Engineer: The target is a RelE/ParE family toxin of a type II toxin-antitoxin system from Acidobacteriota, possibly just one domain of it: MKQIRFDPNVPAEVRSIGQQTALQILTALHRYAETGVGSVKPLSGEFEGLLRLRVGNYRVLFDETEDTITVHRVLDRKDAYR
The starting antibody Fv is: VH: EVQLVESGGGLVQPGGSLRLSCAASGFDLSLYAIHWVRQAPGKGLEWVGAINLIINRTNYADSVKGRFTISADTSKNTAYLQMNSLRAEDTAVYYCARDIELLGSGYFAYWGQGTLVTVSS VL: DIQMTQSPSSLSASVGDRVTITCRASQVISDDLAWYQQKPGKAPKLLIYAGSKLLSGVPSRFSGSGSGTDFTLTISSLQPEDFATYYCQQGHGRILTFGQGTKVEIK

The predicted pose of the binder on its target:
Amino acid sequence: MKQIRFDPNVPAEVRSIGQQTALQILTALHRYAETGVGSVKPLSGEFEGLLRLRVGNYRVLFDETEDTITVHRVLDRKDAYR
Amino acid sequence: EVQLVESGGGLVQPGGSLRLSCAASGFDLSLYAIHWVRQAPGKGLEWVGAINLIINRTNYADSVKGRFTISADTSKNTAYLQMNSLRAEDTAVYYCARDIELLGSGYFAYWGQGTLVTVSS
Amino acid sequence: DIQMTQSPSSLSASVGDRVTITCRASQVISDDLAWYQQKPGKAPKLLIYAGSKLLSGVPSRFSGSGSGTDFTLTISSLQPEDFATYYCQQGHGRILTFGQGTKVEIK
């Protein structure tokens, strides 16, 4: 099972999400770390070398080594300039 | 509505410097990469570089690496292209552009009107 | 860098013609390809992204096909407003590149 690390700003991003949804995101991330199962897609272009896990309207941006998953961002797809 | 407006173009001598601005509205600059694309008169499109504030990454075409710097000011929702050591071959219309989607692969659905940079003695 | 080679460089066609433009990548780029239309004095317009996805508002006479290294833009029945220069562009790597362009002229 791979270890999960969060970049420093990620805990605050997760706290800004409703509790039930945040649990769904963390659960999906742990399942991926344990089993490799999840809605994961490698990214290209400016995001080359990174992966995205999709959980509902959220995107978890991360990279992955042999033993570690490092989460860089948790983004709401619905976020738009207001 | 998403809008991009370039400014700061003009005439400059070889070896000179110029800073272009890309003012964004209708979206949050911190969530989308901003790309710079140029077009020399009568020529094709050339990608110059990009800034990606989601992951704090910048990338540059080899033709400008070391001379051009892309930055952004999120409080002004504006990206910048700092051009140093300018050469005649840098003469072009400079566009800024944004991807159609979050975390996209560089599919430029939104473009500014362009700003002309002329590098001439 | 990934080289993008368009063919032809230019073509002459009549209204109603079927027009085909090809784009070849120097390496496999999956479907990380876009097609743009550009008219003189204007910024490019995105037509097709992800190899074959038609942007909303683009007429259905435009289509994109291919994957890997060989891609095609097709205009099924050329209209007067379609006389323009067309560019392909890859977004596979961190360094993005355009094809050299294909000018479509009225015969």
Where do they meet?

Analyst: Around the target's loop from Leu43 to Gly49, and on neighbouring strands carrying Leu50, Arg52, Leu61, Arg73 and Leu75. Antibody residues take H: for heavy or L: for light, numbered sequentially along each chain; unprefixed residues are the target's. All structures and binding changes here come from computer prediction, with nothing measured. Each mutant is compared with the best design so far, the reference.

Engineer: What do H:N52G and H:L102D do?

Analyst: They bring a large predicted loss. H:Asn52 in CDR-H2 lies against Phe47, and H:Leu102 in CDR-H3 against Leu75. The mutant has no reliable placement, but removing a side chain and putting charge beside a leucine could each weaken that packing.

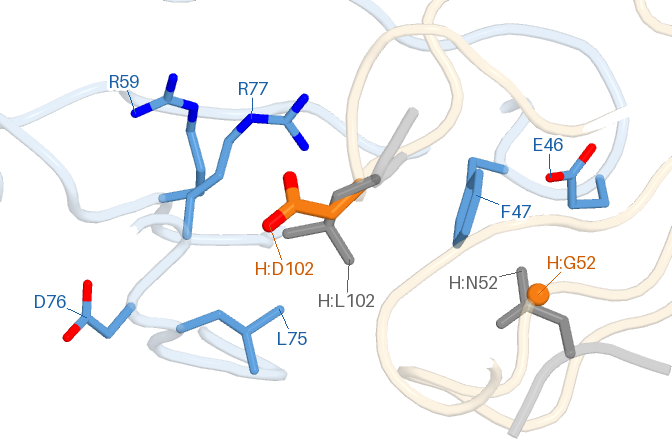
H:N52G and H:L102D near Phe47 and Leu75, with old side chains gray, new ones orange and target residues blue. Here and below, any dashes link polar atoms that lie close in one sampled model; the text goes by what most predictions agree on, which may be fewer bonds.

Engineer: And H:S105N with L:R94T?

Analyst: Another large predicted loss. H:Ser105 hydrogen-bonds to Ser44, while L:Arg94 in CDR-L3 forms a salt bridge with Glu48. The new arrangement is uncertain, though threonine cannot replace that charge pairing.

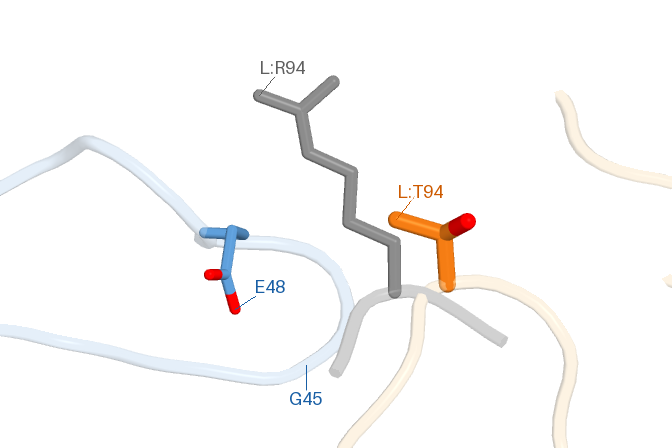
L:R94T beside Gly45 and Glu48.

Engineer: How about H:F27S, H:L103H and L:G91I?

Analyst: A predicted loss, with no dependable structure. Originally H:Phe27 grazes Tyr81, L:Gly91 bonds through its backbone to Ser44 and Gly45, and H:Leu103 nestles among Leu43, Phe47, Arg52 and Leu61. Polar histidine may suit that largely greasy patch poorly, but any of the three could be responsible.

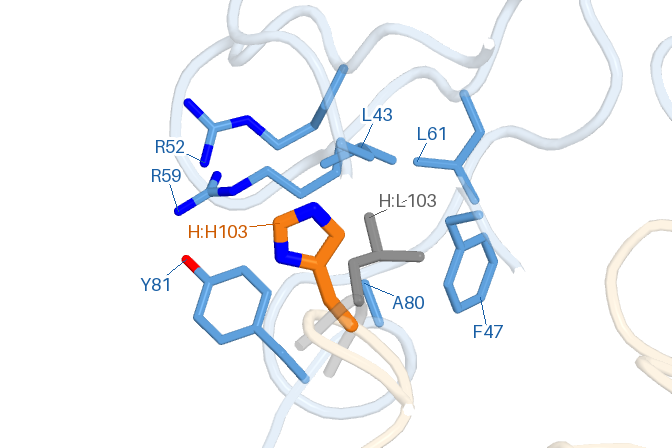
H:L103H near Leu43, Phe47, Arg52 and Leu61.

Engineer: What comes of L:G93S and L:R94Y?

Analyst: The pair gives a predicted loss. Serine, like glycine, only brushes Gly45 and Glu48. Tyrosine bonds to both through its backbone but gives up the Glu48 salt bridge, suggesting that the charge matters.

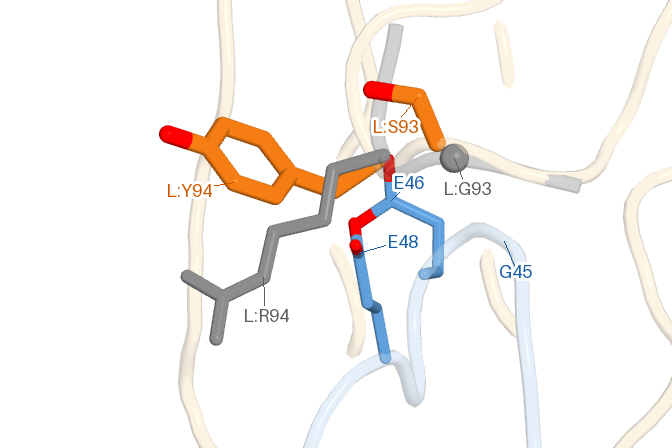
L:G93S and L:R94Y beside Gly45, Glu46 and Glu48.

Engineer: Suppose CDR-H3 takes H:L102M, H:L103W and H:S105T.

Analyst: The result is a predicted loss. These positions meet Leu75, the Phe47 patch and Ser44, respectively. Tryptophan may crowd the patch, but the mutant's placement is too uncertain to say.

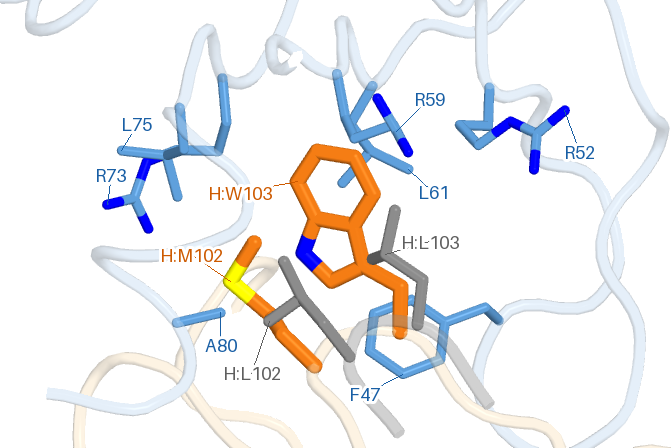
H:L102M and H:L103W near Phe47, Leu61 and Leu75.

Engineer: What about H:S105P, L:H92K and L:G93R?

Analyst: A predicted gain, and this becomes the reference. Proline trades serine's hydrogen bond for packing against Ser44 and a backbone bond to Glu46. L:Lys92 keeps the backbone bond to Gly45, and L:Arg93 reaches Glu48 with a salt bridge that glycine cannot offer. Elsewhere, H:Tyr32 gains a bond to Ala80's backbone and L:Gly91 loses its bond to Ser44. Added positive charge plausibly suits this acidic loop, though the mutations share the credit.

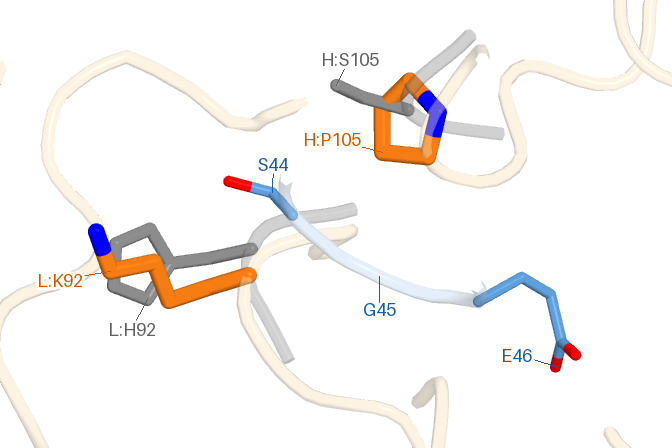
H:S105P and L:H92K along Ser44, Gly45 and Glu46.

Engineer: From there, H:L102P and L:R93S?

Analyst: That is a predicted loss. H:Leu102 now rests against Ala80, as does its replacement, but serine forfeits the Glu48 salt bridge. That again points to charge, although proline could also distort CDR-H3, where H:Leu103 loses contact with Arg52.

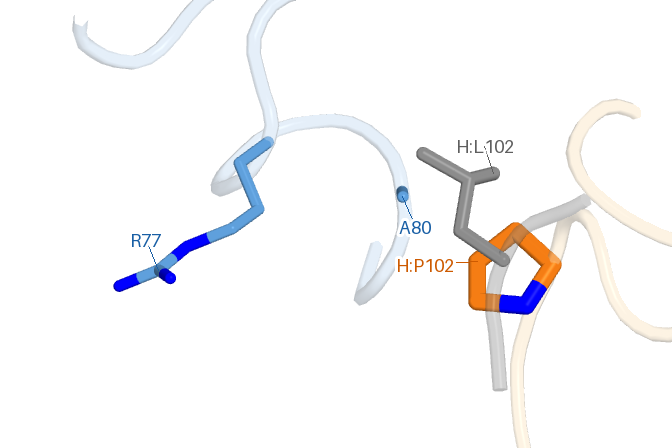
H:L102P near Arg77 and Ala80.

Engineer: How do H:F27M, H:L103K and H:G104T fare?

Analyst: They produce a predicted loss. The antibody shifts, and H:Lys103 lies against Tyr81, away from the leucine's partners Phe47, Arg52, Arg59 and Leu61. Repulsion from those arginines is a plausible cause. The other two positions lose faint contacts with Arg82 and Phe47.

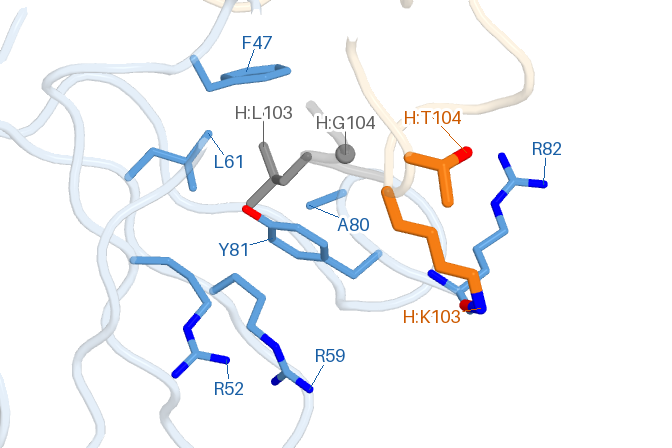
H:L103K and H:G104T with Phe47, Arg52, Arg59 and Tyr81.

Engineer: And H:F27L with H:I54L?

Analyst: A predicted gain makes this the reference. H:Leu27 merely skims Arg82, as phenylalanine does. H:Leu54 keeps isoleucine's contacts with Phe47 and Leu75 and its backbone bond to Arg73, and now also packs against that arginine. Branching farther from the backbone may fit better here. L:Arg94 also picks up a Glu48 salt bridge that the previous reference lacks.

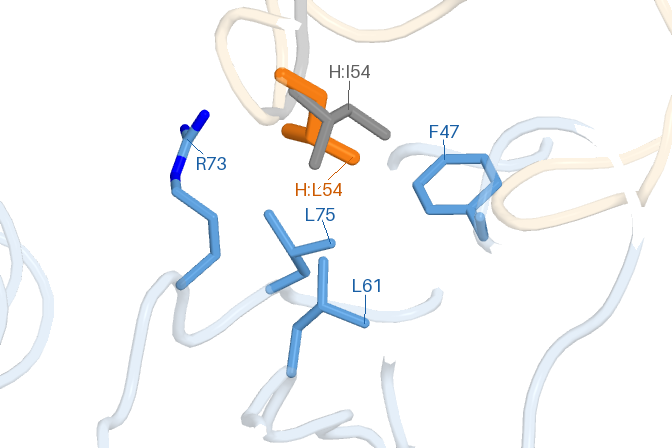
H:I54L among Phe47, Leu61, Arg73 and Leu75.

Engineer: What happens with H:L31A, H:L53I and H:L102I?

Analyst: They add up to a predicted loss. Alanine gives up H:Leu31's contact with Asp79, H:Ile53 drops a faint touch on Arg73, and H:Ile102 still meets Ala80. Thinner packing at the edge of the site may explain it.

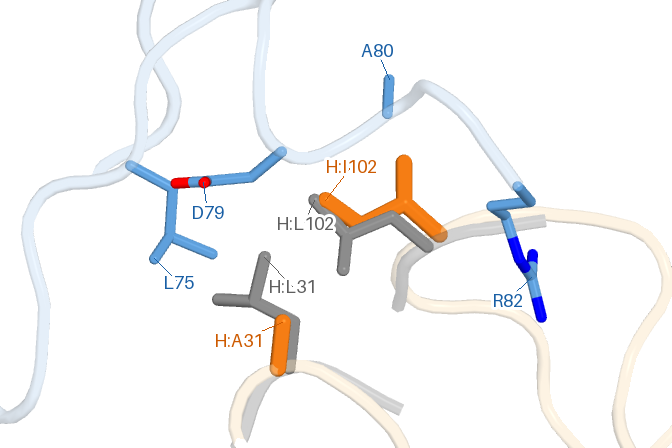
H:L31A and H:L102I near Asp79, Ala80 and Arg82.

Engineer: Take H:L54I with H:I100L.

Analyst: The outcome is a predicted loss. Restoring isoleucine removes the packing against Arg73, and both the L:Arg94 salt bridge and H:Pro105's bond to Glu46 disappear. This supports leucine at H:54, though H:100, which has no lasting target contact either way, could act indirectly.

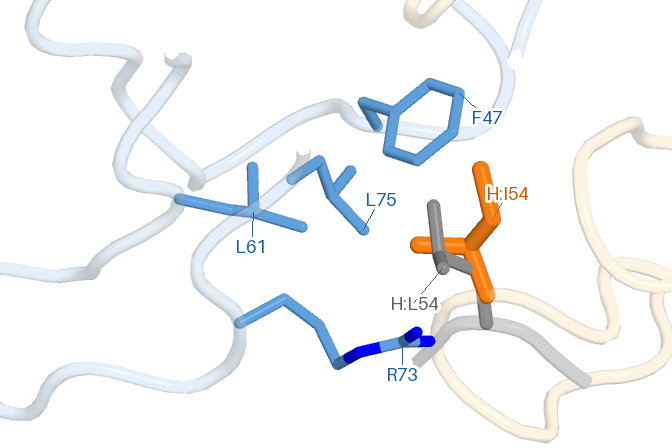
H:L54I beside Phe47, Arg73 and Leu75.

Engineer: What of H:L27F and H:Y32R in CDR-H1?

Analyst: Together they yield a predicted gain and a new reference. The restored H:Phe27 still only grazes Arg82, and H:Arg32 bonds to Ala80's backbone just as tyrosine does, so their own contacts don't explain it. The benefit may lie elsewhere: H:Ala33 and H:Asn52 now engage Glu46, and H:Leu102 reaches Asp79.

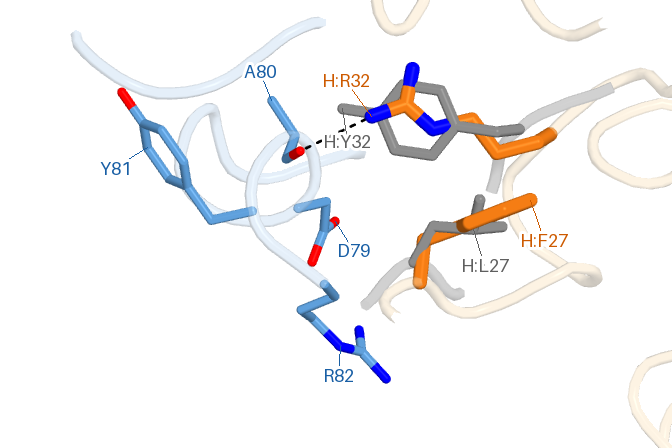
H:L27F and H:Y32R near Asp79, Ala80 and Arg82.

Engineer: And H:L54F with L:G91L?

Analyst: A predicted loss. Phenylalanine keeps leucine's contacts and adds Leu61, while L:Leu91 adds a backbone bond to Ser44. But H:Asn52 loses hold of Glu46 and Phe47, so the extra bulk may displace a useful neighbour.

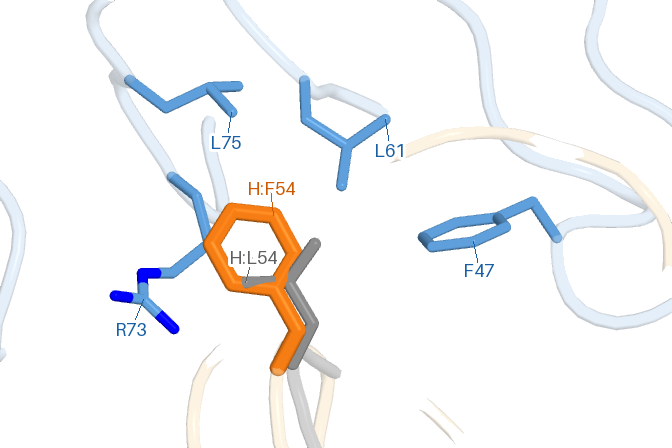
H:L54F among Phe47, Leu61, Arg73 and Leu75.

Engineer: How does H:F27W with H:G104D turn out?

Analyst: As a large predicted loss. Tryptophan stays marginal at Arg82. H:Gly104 sits close to Glu46 and Phe47; with aspartate there, only the faint Phe47 contact remains, and H:Pro105 loses its bond to Glu46. An acid may be unwelcome beside this acidic loop, or CDR-H3 may need glycine's flexibility.

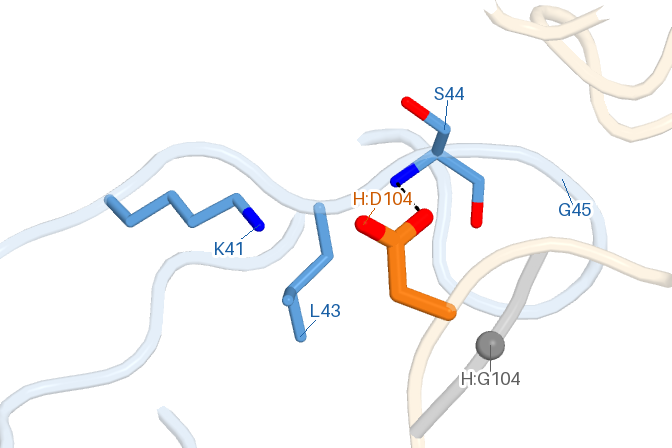
H:G104D near Lys41, Leu43, Ser44 and Gly45.

Engineer: What about H:D28S and H:L102W?

Analyst: The prediction is essentially unchanged, so the reference stays. Serine loses H:Asp28's salt bridge to Arg82, while tryptophan leaves Asp79 and spreads over Arg59, Leu75, Arg77 and Ala80. The effects may cancel, or both may be small.

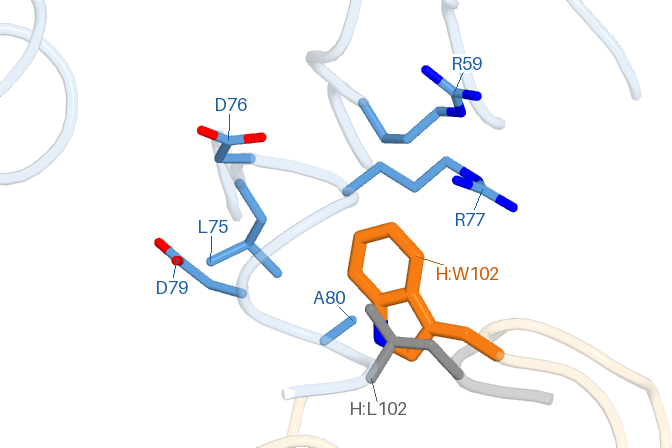
H:L102W near Arg59, Leu75, Arg77 and Ala80.

Engineer: Which design is best overall?

Analyst: The one carrying H:Y32R, H:I54L, H:S105P, L:H92K and L:G93R, a large predicted gain over the start with a confidently modelled interface: VH: EVQLVESGGGLVQPGGSLRLSCAASGFDLSLRAIHWVRQAPGKGLEWVGAINLLINRTNYADSVKGRFTISADTSKNTAYLQMNSLRAEDTAVYYCARDIELLGPGYFAYWGQGTLVTVSS VL: DIQMTQSPSSLSASVGDRVTITCRASQVISDDLAWYQQKPGKAPKLLIYAGSKLLSGVPSRFSGSGSGTDFTLTISSLQPEDFATYYCQQGKRRILTFGQGTKVEIK

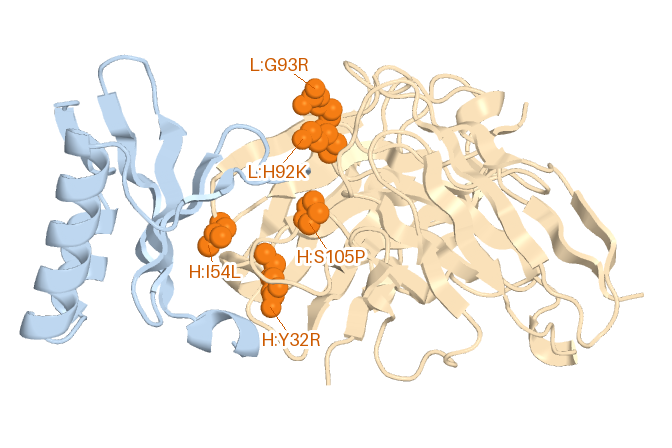
The final complex, with the target pale blue, the antibody pale orange and side chains that differ from the start as orange spheres.

Engineer: So what does this target want from a binder?

Analyst: The predictions favor arginines at L:93 and L:94 facing Glu48, with hydrogen bonds along Ser44 to Glu46 from L:Asp32, H:Asn52 and the backbones of L:Gly91, L:Lys92 and H:Pro105. Around Phe47 they favor medium aliphatic side chains: H:Leu54, H:Ile55 and H:Leu103. At the target's C-terminal end, H:Leu31 and H:Leu102 supply packing, H:Arg32 bonds to Ala80 and H:Asp28 pairs with Arg82.

They disfavor designs that remove either CDR-L3 arginine, put polar or bulky residues at H:103, enlarge H:Leu54, replace H:Gly104 or make H:102 acidic. Because the mutations always come in groups, each single-position preference remains an inference.